Design review of a nanobody against a DUF3906 domain-containing protein

This site on a DUF3906 domain-containing protein from Bacilli posed a problem of mixed chemistry. Its strands displayed aromatic rings beside basic side chains, with an acidic loop nearby and a lysine-rich tail at the end of the chain. A binder had to cover nonpolar surface while accommodating charges of both signs.

Target sequence: MKEFKITYFFDEEHYIRRFIHIESQEKAEELIQSEREQYITFTDSRGIYHELHTSNVRVIQISEYHRVDKSKKTVN

Starting nanobody: EVQLVESGGGVVQPGRSLRLSCAASGFILTDYEMHWVRQAPGKGLEWIGYIFYRRIREYNPSLKSLVTISRDDSTNTLYLQMNSLRAEDTAIYYCAKMDMEDLLEGYESEDTYWGKGTLVTVSS

The predicted pose of the binder on its target:
């Protein structure tokens, strides 16, 4: 399983970020395509609940994400 | 292949303004969150703000009135404008290509890149 970063842009100033675990880029793209024109819900890693209708999304970006172990301290 | 080069640092008098630059190569700035972060001597990293996409900008609330982040897409260059500089603004200033989620959790990804930094010294 691989991790993918999805960014839903609603306009020039607003976006929502989603992370998913799925087999491949192709499977991730298929999931995004299957979720068009409907309500979707998810809770992110910080516990924030998101609900959106995908018809309100202007741009969707998706790419594979590879987190590495700590190389710098948390920024305040 | 991805490179970030900060410039514009130096010694400035208190109360003056300074604009820092971050020349980016190997990627298109508008596609990624671009952050400014600073580290004062003997201190941890302090987040200044970021710019993302077309009009997304956010700033550290404690610095919001003193700084402005902008970019020039034609030159792929990121800017930090700092006003009313104080001695406590003395720091190494870094630009970074990274996600806010990683920054908040203290993680990096394989797509995280930091510049080498540019030193700003505010001294009378």
């Amino acid at each position: 399983m691989k991790e993918f970063k999805i960014t839903y842009f609603f306009d020039e100033e607003h976006y929502i970020r989603r992370f998913i675990h799925i087999e491949s880029q192709e499977k991730a793209e298929e999931l995004i395509q299957s979720e068009r024109e409907q309500y979707i819900t998810f809770t992110d890693s910080r516990g924030i609940y998101h609900e959106l209708h995908t018809s309100n999304v202007r741009v969707i970006q998706i790419s594979e994400y590879h987190r590495v172990d700590k190389s710098k301290k948390t920024v305040n | 292949e991805v490179q970030l080069v900060e410039s514009g640092g130096g010694v400035v008098q208190p109360g003056r303004s300074l604009r820092l630059s971050c020349a980016a190569s190997g990627f298109i700035l508008t596609d990624y969150e671009m952050h400014w972060v600073r580290q004062a001597p003997g201190k941890g990293l302090e987040w200044i703000g970021y710019i993302f996409y077309r009009r997304i900008r956010e700033y550290n609330p404690s610095l919001k009135s003193l700084v402005t982040i902008s970019r020039d897409d034609s030159t792929n260059t990121l800017y930090l404008q700092m006003n009313s500089l104080r001695a406590e603004d003395t720091a190494i200033y870094y630009c970074a290509k990274m996600d806010m989620e990683d920054l908040l959790e203290g993680y990096e990804s394989e797509d995280t890149y930091w510049g080498k930094g540019t030193l700003v010294t505010v001294s009378s």

Residues are numbered sequentially along each chain, without an antibody numbering scheme. All structures were computed, and each change in binding reflects how a structure prediction model rated that variant's interface, not a measurement.

In the starting design, the binder's CDR2 lay against target Phe9, Tyr15, Glu12 and Glu13. Binder Glu33, Asp99 and Glu101 formed salt bridges with target Arg17, and CDR3 continued along the target's tail from Tyr65 onward. This design was the first reference, meaning the best design so far, on which each step was built and against which it was judged.

The first step combined Glu105→Asp and Glu108→Leu in CDR3, and predicted binding was about the same. Asp105 hydrogen-bonded to target Ser45, where the glutamate had lacked a steady partner. Leu108 kept the backbone hydrogen bond to target Val68 and added packing against Val68 and Lys73. The added contacts brought no net benefit, and neither mutation was kept.

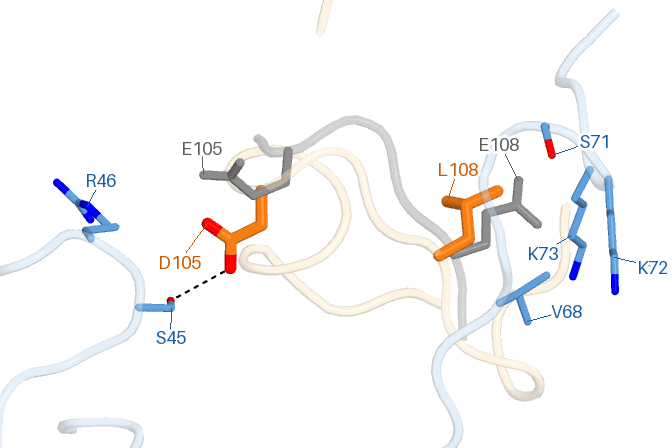
Glu108→Leu and Glu105→Asp, with old side chains in gray, new ones in orange, and target residues including Ser45, Val68 and Lys73 in blue. Here and below, any dashes link polar atoms that lie close in one sampled model; some don't hold up in repeat predictions, and the text doesn't count them.

With Arg55→Tyr in CDR2 and Glu101→Phe and Asp102→Met in CDR3, the next variant underperformed badly in silico. The original residues had supplied salt bridges to target Glu12 and Arg17 and a hydrogen bond to target Tyr65. The variant could not be placed reliably on the target, so the loss of these polar pairings was only a plausible cause.

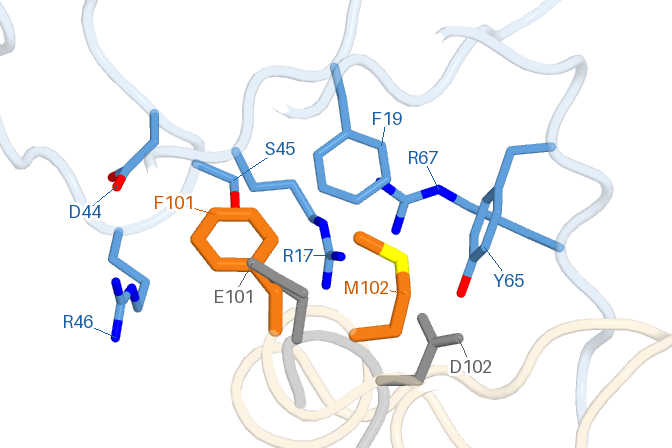
Glu101→Phe and Asp102→Met near target Arg17, Phe19, Arg46 and Tyr65.

Phe52→Tyr and Lys in place of arginine, Arg54→Lys, both in CDR2, came with Glu110→Ile in CDR3, and this design was predicted to bind more tightly. Tyr52 stayed against target Phe9 and Tyr15, lost Thr7 and gained a hydrogen bond to Arg17, as suits a hydroxyl-bearing ring on a partly polar surface. Lys54 touched target Glu12 without the former salt bridge. Ile110 kept its backbone bond to target His66, trading a side-chain hydrogen bond for contact with Val68. No single mutation could be credited, and all three entered the reference.

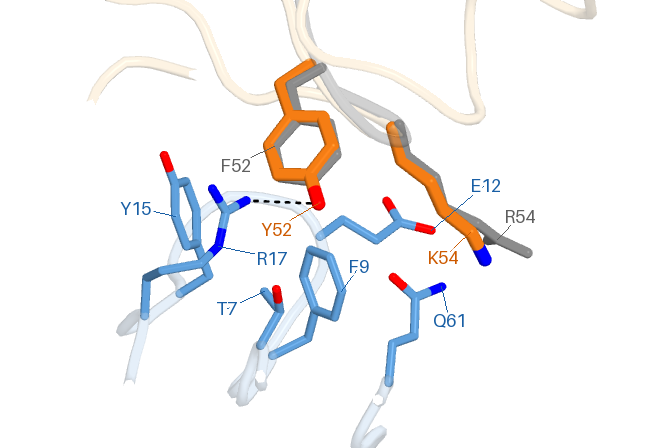
Phe52→Tyr and Arg54→Lys beside target Phe9, Glu12, Tyr15 and Arg17.

Pairing Tyr53→Thr with Arg55→Tyr in CDR2 made predicted binding far weaker. In the reference, Tyr53 rested on target Phe9 and Glu12, and Arg55 now formed salt bridges with both Glu12 and Glu13. No dependable bound arrangement emerged for the variant, perhaps because the loop had lost an aromatic contact and a positive charge together.

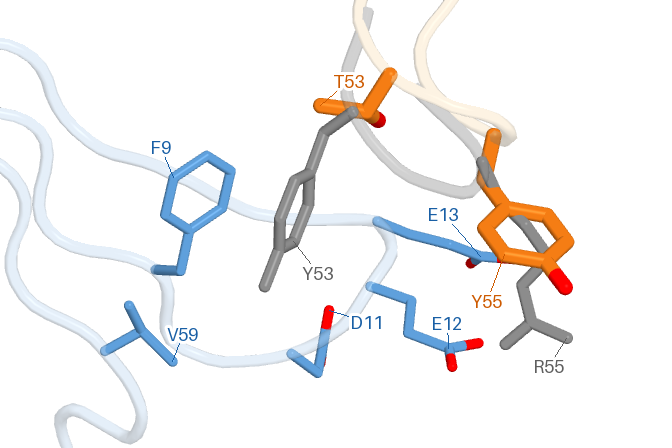
Arg55→Tyr and Tyr53→Thr with target Phe9, Glu12 and Glu13.

The step carrying Arg55→Ser in CDR2 and Ser109→Ile in CDR3 underperformed in silico. Ser55 preserved the backbone bond to target Glu12, but the short, neutral side chain lost the salt bridges and no longer reached Glu13. Ile109 contacted target Val68 instead of Tyr65. Elsewhere, binder Asp99 met target Tyr65, and binder Tyr107 left target Arg67. Lost charge pairing was a likely contributor, though the CDR3 changes may also have mattered.

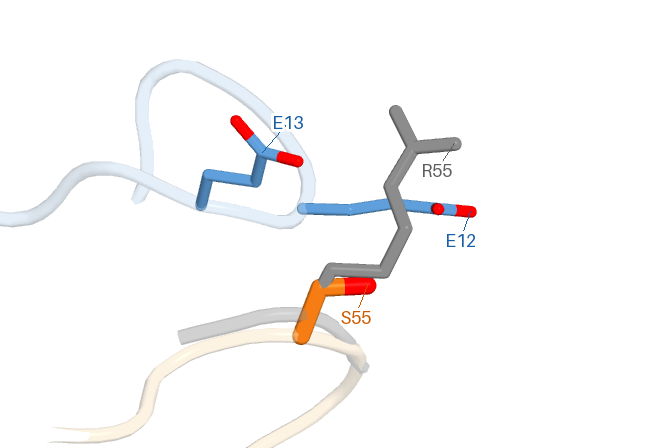
Arg55→Ser facing target Glu12 and Glu13.

Two CDR2 reversions, Tyr52→Phe and Lys54→Arg, were joined by Glu101→Phe, giving a variant predicted to bind more weakly. Arg54 recovered its salt bridge to target Glu12. Target Arg17, however, lost both the hydrogen bond from Tyr52 and the salt bridge from Glu101, whose replacement lay against target Phe19 and Ser45. This suggested that polar partners for Arg17 were worth more than the restored bridge.

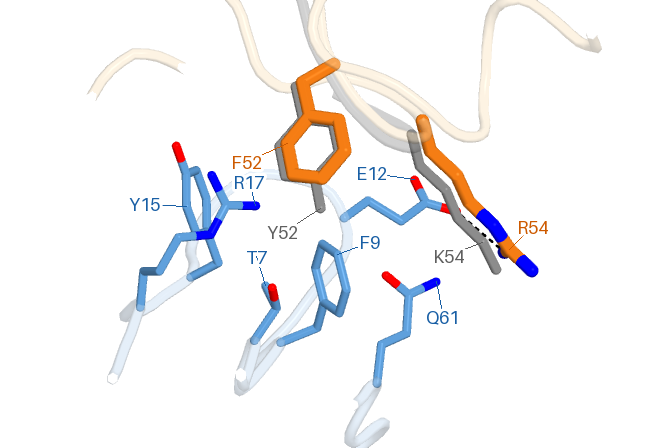
Tyr52→Phe and Lys54→Arg among target Phe9, Glu12, Tyr15 and Arg17.

Leu29→Ile in CDR1 with Asp102→Glu in CDR3 outperformed the reference in silico, and both were carried forward. Position 29 had no steady contact with the target in either form, and Glu102 hydrogen-bonded to target Tyr65 just as the aspartate had. The contacts did not explain the gain.

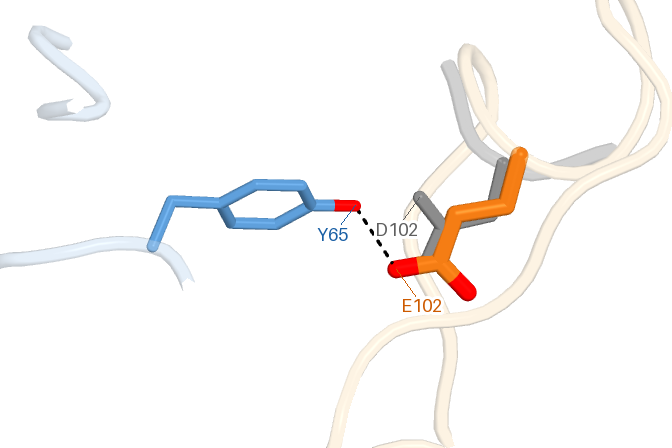
Asp102→Glu next to target Tyr65.

After Ile56→Asn in CDR2 and Glu101→Asp in CDR3, modelled binding fell sharply. Ile56 had covered target Phe9, Glu13 and Tyr15, while Glu101 had engaged target Arg17, Phe19 and Ser45. The new complex was too uncertain to interpret. In principle, a polar amide would replace that nonpolar cover poorly, and a shorter acid might struggle to reach Arg17.

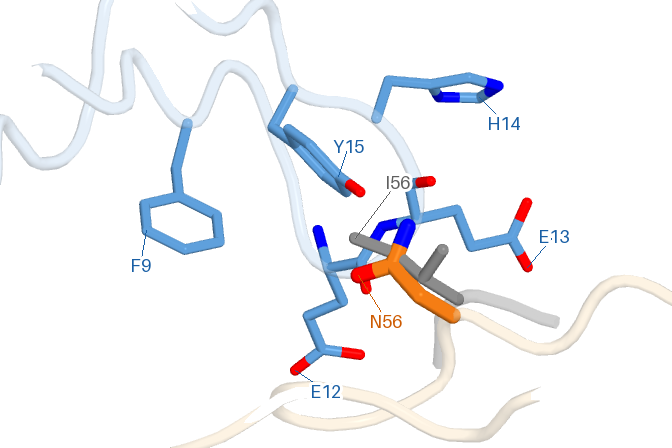
Ile56→Asn beside target Phe9, Glu13 and Tyr15.

Next came Tyr53→Ile in CDR2 and Gly106→Arg in CDR3, which together underperformed in silico. Ile53 still touched target Phe9 and Glu12. Where glycine had only grazed target Lys70, Arg106 bonded to its backbone and formed a salt bridge with Asp69. Binder Glu102 and Glu105 also gained hydrogen bonds to Lys70, and binder Lys54 paired with Glu12, while framework Leu45 lost target Val75. The contacts gave no clear explanation, although isoleucine may have fitted Phe9 less well than a ring did.

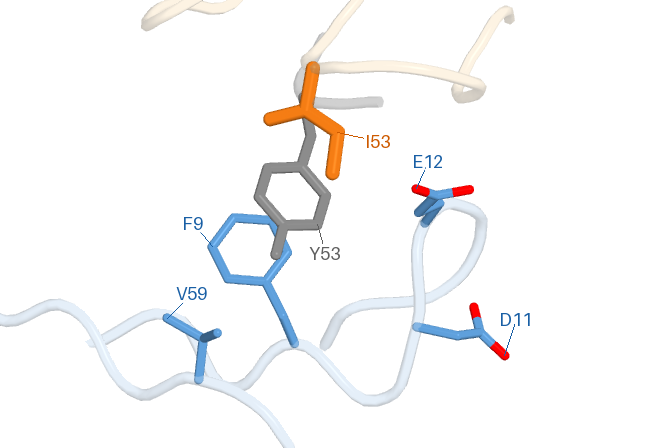
Tyr53→Ile with target Phe9, Asp11, Glu12 and Val59.

Tyr53→Trp with the reversion Ile110→Glu left predicted binding essentially unchanged. The larger ring retained target Phe9 and Glu12, reached Val59 and hydrogen-bonded to the backbone of Asp11. Glu110 regained its side-chain hydrogen bond to target His66. Either both mutations were tolerated or their effects cancelled, and the reference stood.

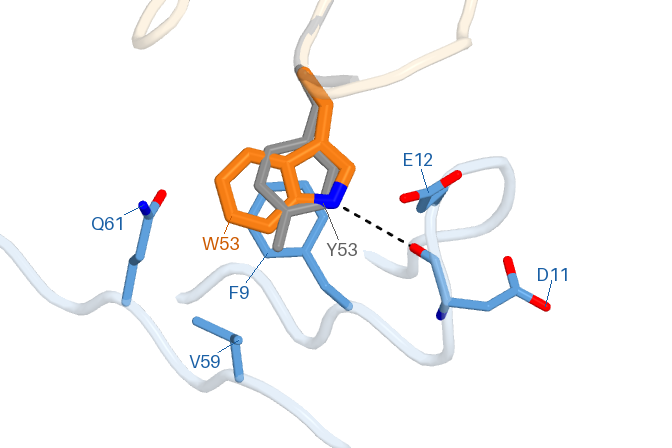
Tyr53→Trp amid target Phe9, Asp11, Glu12 and Val59.

A run of CDR3 mutations, Gly106→Ser, Tyr107→Phe and Glu108→Arg, performed on a par with the reference in silico and was not kept. Ser106 remained at the fringe of target Lys70. Phe107 lay against target Tyr65 and Arg67 without the hydrogen bond to Arg67, while binder Asp99 gained one to Tyr65. Arg108 kept the backbone bond to target Val68, an interaction that needs no particular side-chain charge.

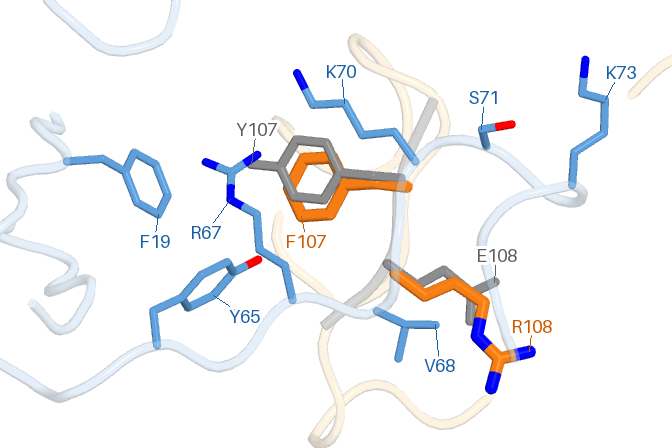
Glu108→Arg and Tyr107→Phe along target Tyr65, Arg67 and Val68.

Combining Lys54→Arg in CDR2 with Glu101→Tyr and Ser109→Gly in CDR3 gave a design predicted to bind much more weakly. Arg54 again paired with target Glu12. Tyr101 touched target Phe19 and Arg46 but gave up the salt bridge to Arg17 and the hydrogen bond to Ser45. Gly109 exchanged packing against target Tyr65 for a backbone hydrogen bond. The missing carboxylate was a likely cost, and glycine may also have loosened the loop.

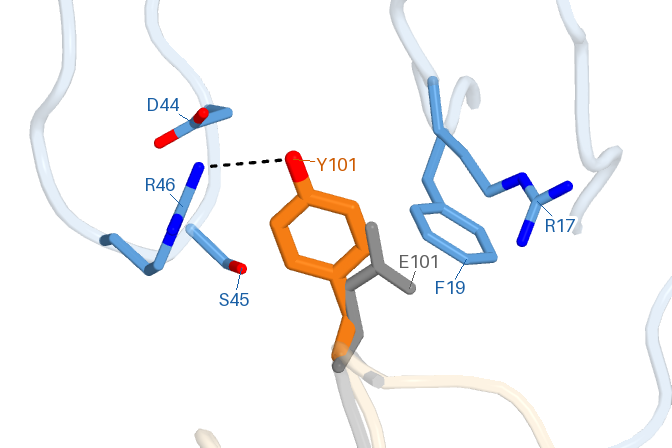
Glu101→Tyr near target Arg17, Phe19, Ser45 and Arg46.

Met98→Leu and Glu105→Leu, both in CDR3, tightened predicted binding and became part of the reference. Position 98 made no steady target contact before or after. Leu105 settled against target Ser45, which the glutamate had only brushed. Binder Leu103 gained a backbone bond to target Val75, and framework Trp47 took over from Leu45 in packing against that valine. The pair may have helped CDR3 seat the tail, but their contributions could not be separated.

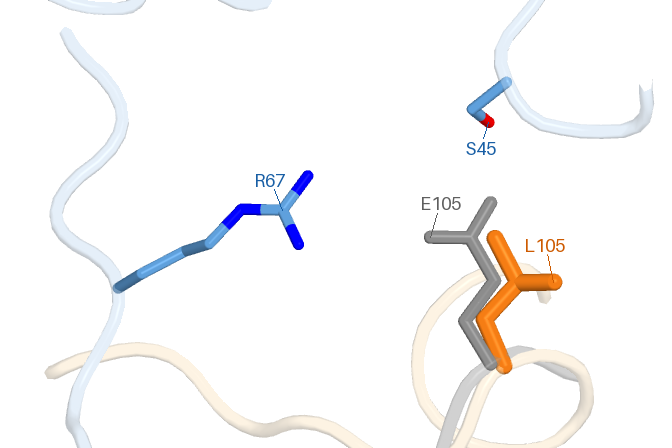
Glu105→Leu with target Ser45 and Arg67.

The CDR3 set Leu103→Ile, Gly106→Glu and Ser109→Gly underperformed in silico. Ile103 still touched target Val75 but lost the backbone bond to it. Glu106 made firmer contact with target Thr74, and Gly109 again swapped packing for a backbone hydrogen bond at target Tyr65. In the framework, Leu45 returned to Val75 while Trp47 left it to bond with the backbone of target Asn76. A less favorable seating of the tail was one possible reading.

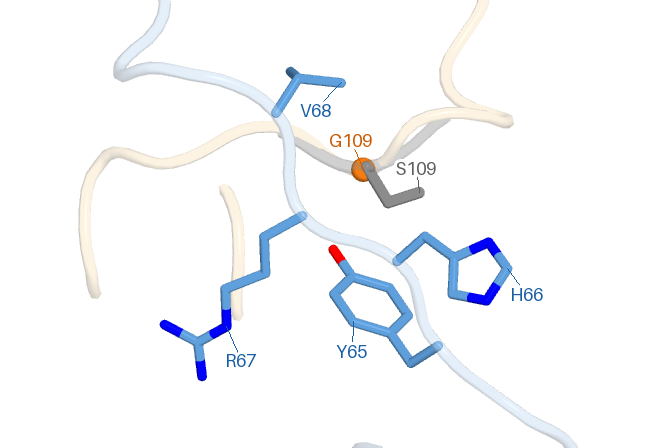
Ser109→Gly alongside target Tyr65, His66, Arg67 and Val68.

For Arg55→Phe in CDR2 with Leu105→Ile and Tyr107→Leu in CDR3, the prediction was much weaker binding. Phe55 held the backbone bond to target Glu12 but could not form salt bridges with Glu12 or Glu13. Ile105 scarcely reached target Ser45. Leu107 kept target Arg67 and gained a backbone hydrogen bond to Ser71, but lost Tyr65. Each mutation gave something up, and the result agreed with the earlier replacements of Arg55.

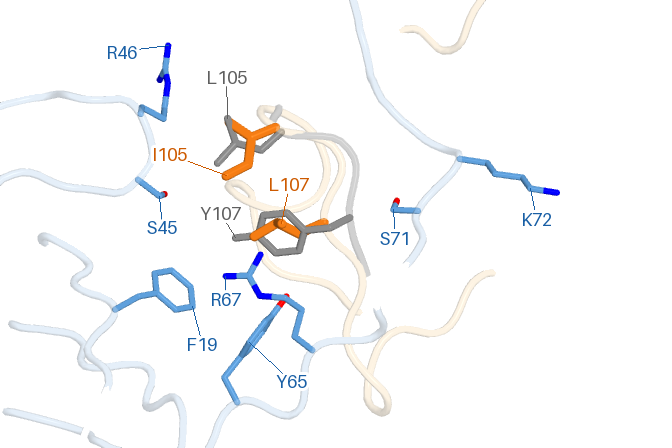
Tyr107→Leu and Leu105→Ile near target Ser45, Tyr65, Arg67 and Ser71.

Glu101→Pro and Glu108→Asp in CDR3 underperformed by a wide margin in silico. Glu101 had by now been bridging to both target Arg17 and Arg46, whereas proline only skimmed Phe19 and Ser45. Asp108 kept the backbone bond to target Val68 and touched Ser71. New contacts from binder Glu33 to target Tyr15 and from binder Tyr52 to Arg17 did not compensate. Proline, uncharged and conformationally restrictive, was the likelier cause.

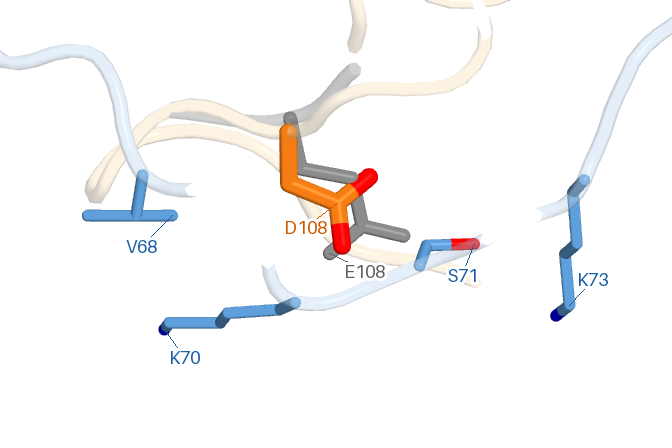
Glu108→Asp with target Val68, Lys70, Ser71 and Lys73.

A step with Tyr53→Leu in CDR2 and Glu108→Gln in CDR3 produced a variant predicted to bind far more weakly. Gln108 retained the backbone bond to target Val68, while Leu53 kept target Phe9 but lost Glu12. Its neighbors loosened too: Lys54 left Glu12, and Arg55 lost its backbone bond to Glu12 and its salt bridge to target Glu13. Although binder Glu33 gained a hydrogen bond to target Tyr15, the pattern suggested that the ring at 53 had helped position CDR2.

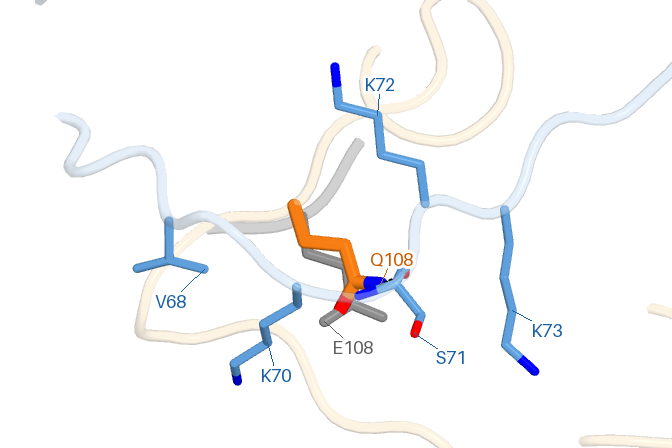
Glu108→Gln beside target Val68, Lys70, Ser71 and Lys73.

The best design overall carried Leu29→Ile, Phe52→Tyr, Arg54→Lys, Met98→Leu, Asp102→Glu, Glu105→Leu and Glu110→Ile. It was predicted to bind far more tightly than the starting nanobody, and its interface was modelled with confidence.

Final nanobody: EVQLVESGGGVVQPGRSLRLSCAASGFIITDYEMHWVRQAPGKGLEWIGYIYYKRIREYNPSLKSLVTISRDDSTNTLYLQMNSLRAEDTAIYYCAKLDMEELLLGYESIDTYWGKGTLVTVSS

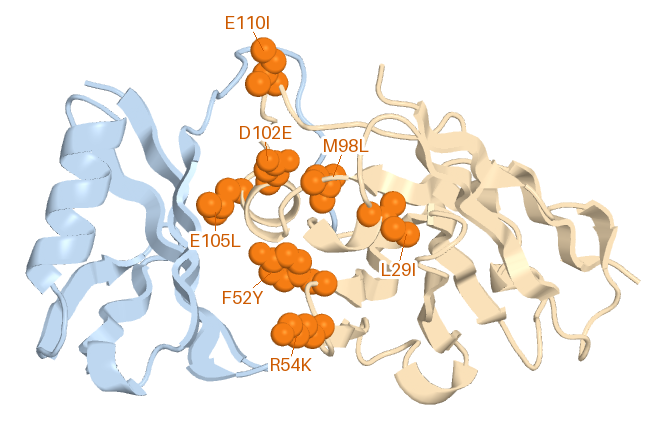
The whole final complex, with the target in pale blue, the binder in pale orange, and side chains that differ from the start as orange spheres.

The predictions favored a binder that met each charged patch with its opposite: arginine at 55 for target Glu12 and Glu13, and glutamate at 101 for target Arg17 and Arg46. Every variant that replaced either one underperformed, although each also carried other mutations. Binder Glu33 and Asp99, never varied, completed the acidic group around Arg17. Over target Phe9 and Tyr15, the favored arrangement was tyrosine at 52, an aromatic ring at 53 and nonpolar isoleucine at 56.

Along the target's tail, the predictions favored backbone pairing from binder positions 103, 108 and 110 to Val75, Val68 and His66, respectively, with some latitude in the side chains at 108 and 110. Target Tyr65 was best served by glutamate at 102, a ring at 107 and serine at 109, and target Ser45 by leucine at 105, which arrived together with leucine at 98. On this computed evidence, the changes to avoid were neutralizing 55 or 101, shortening 101, making 56 polar, removing the rings at 53 or 107, and putting glycine or isoleucine at 109.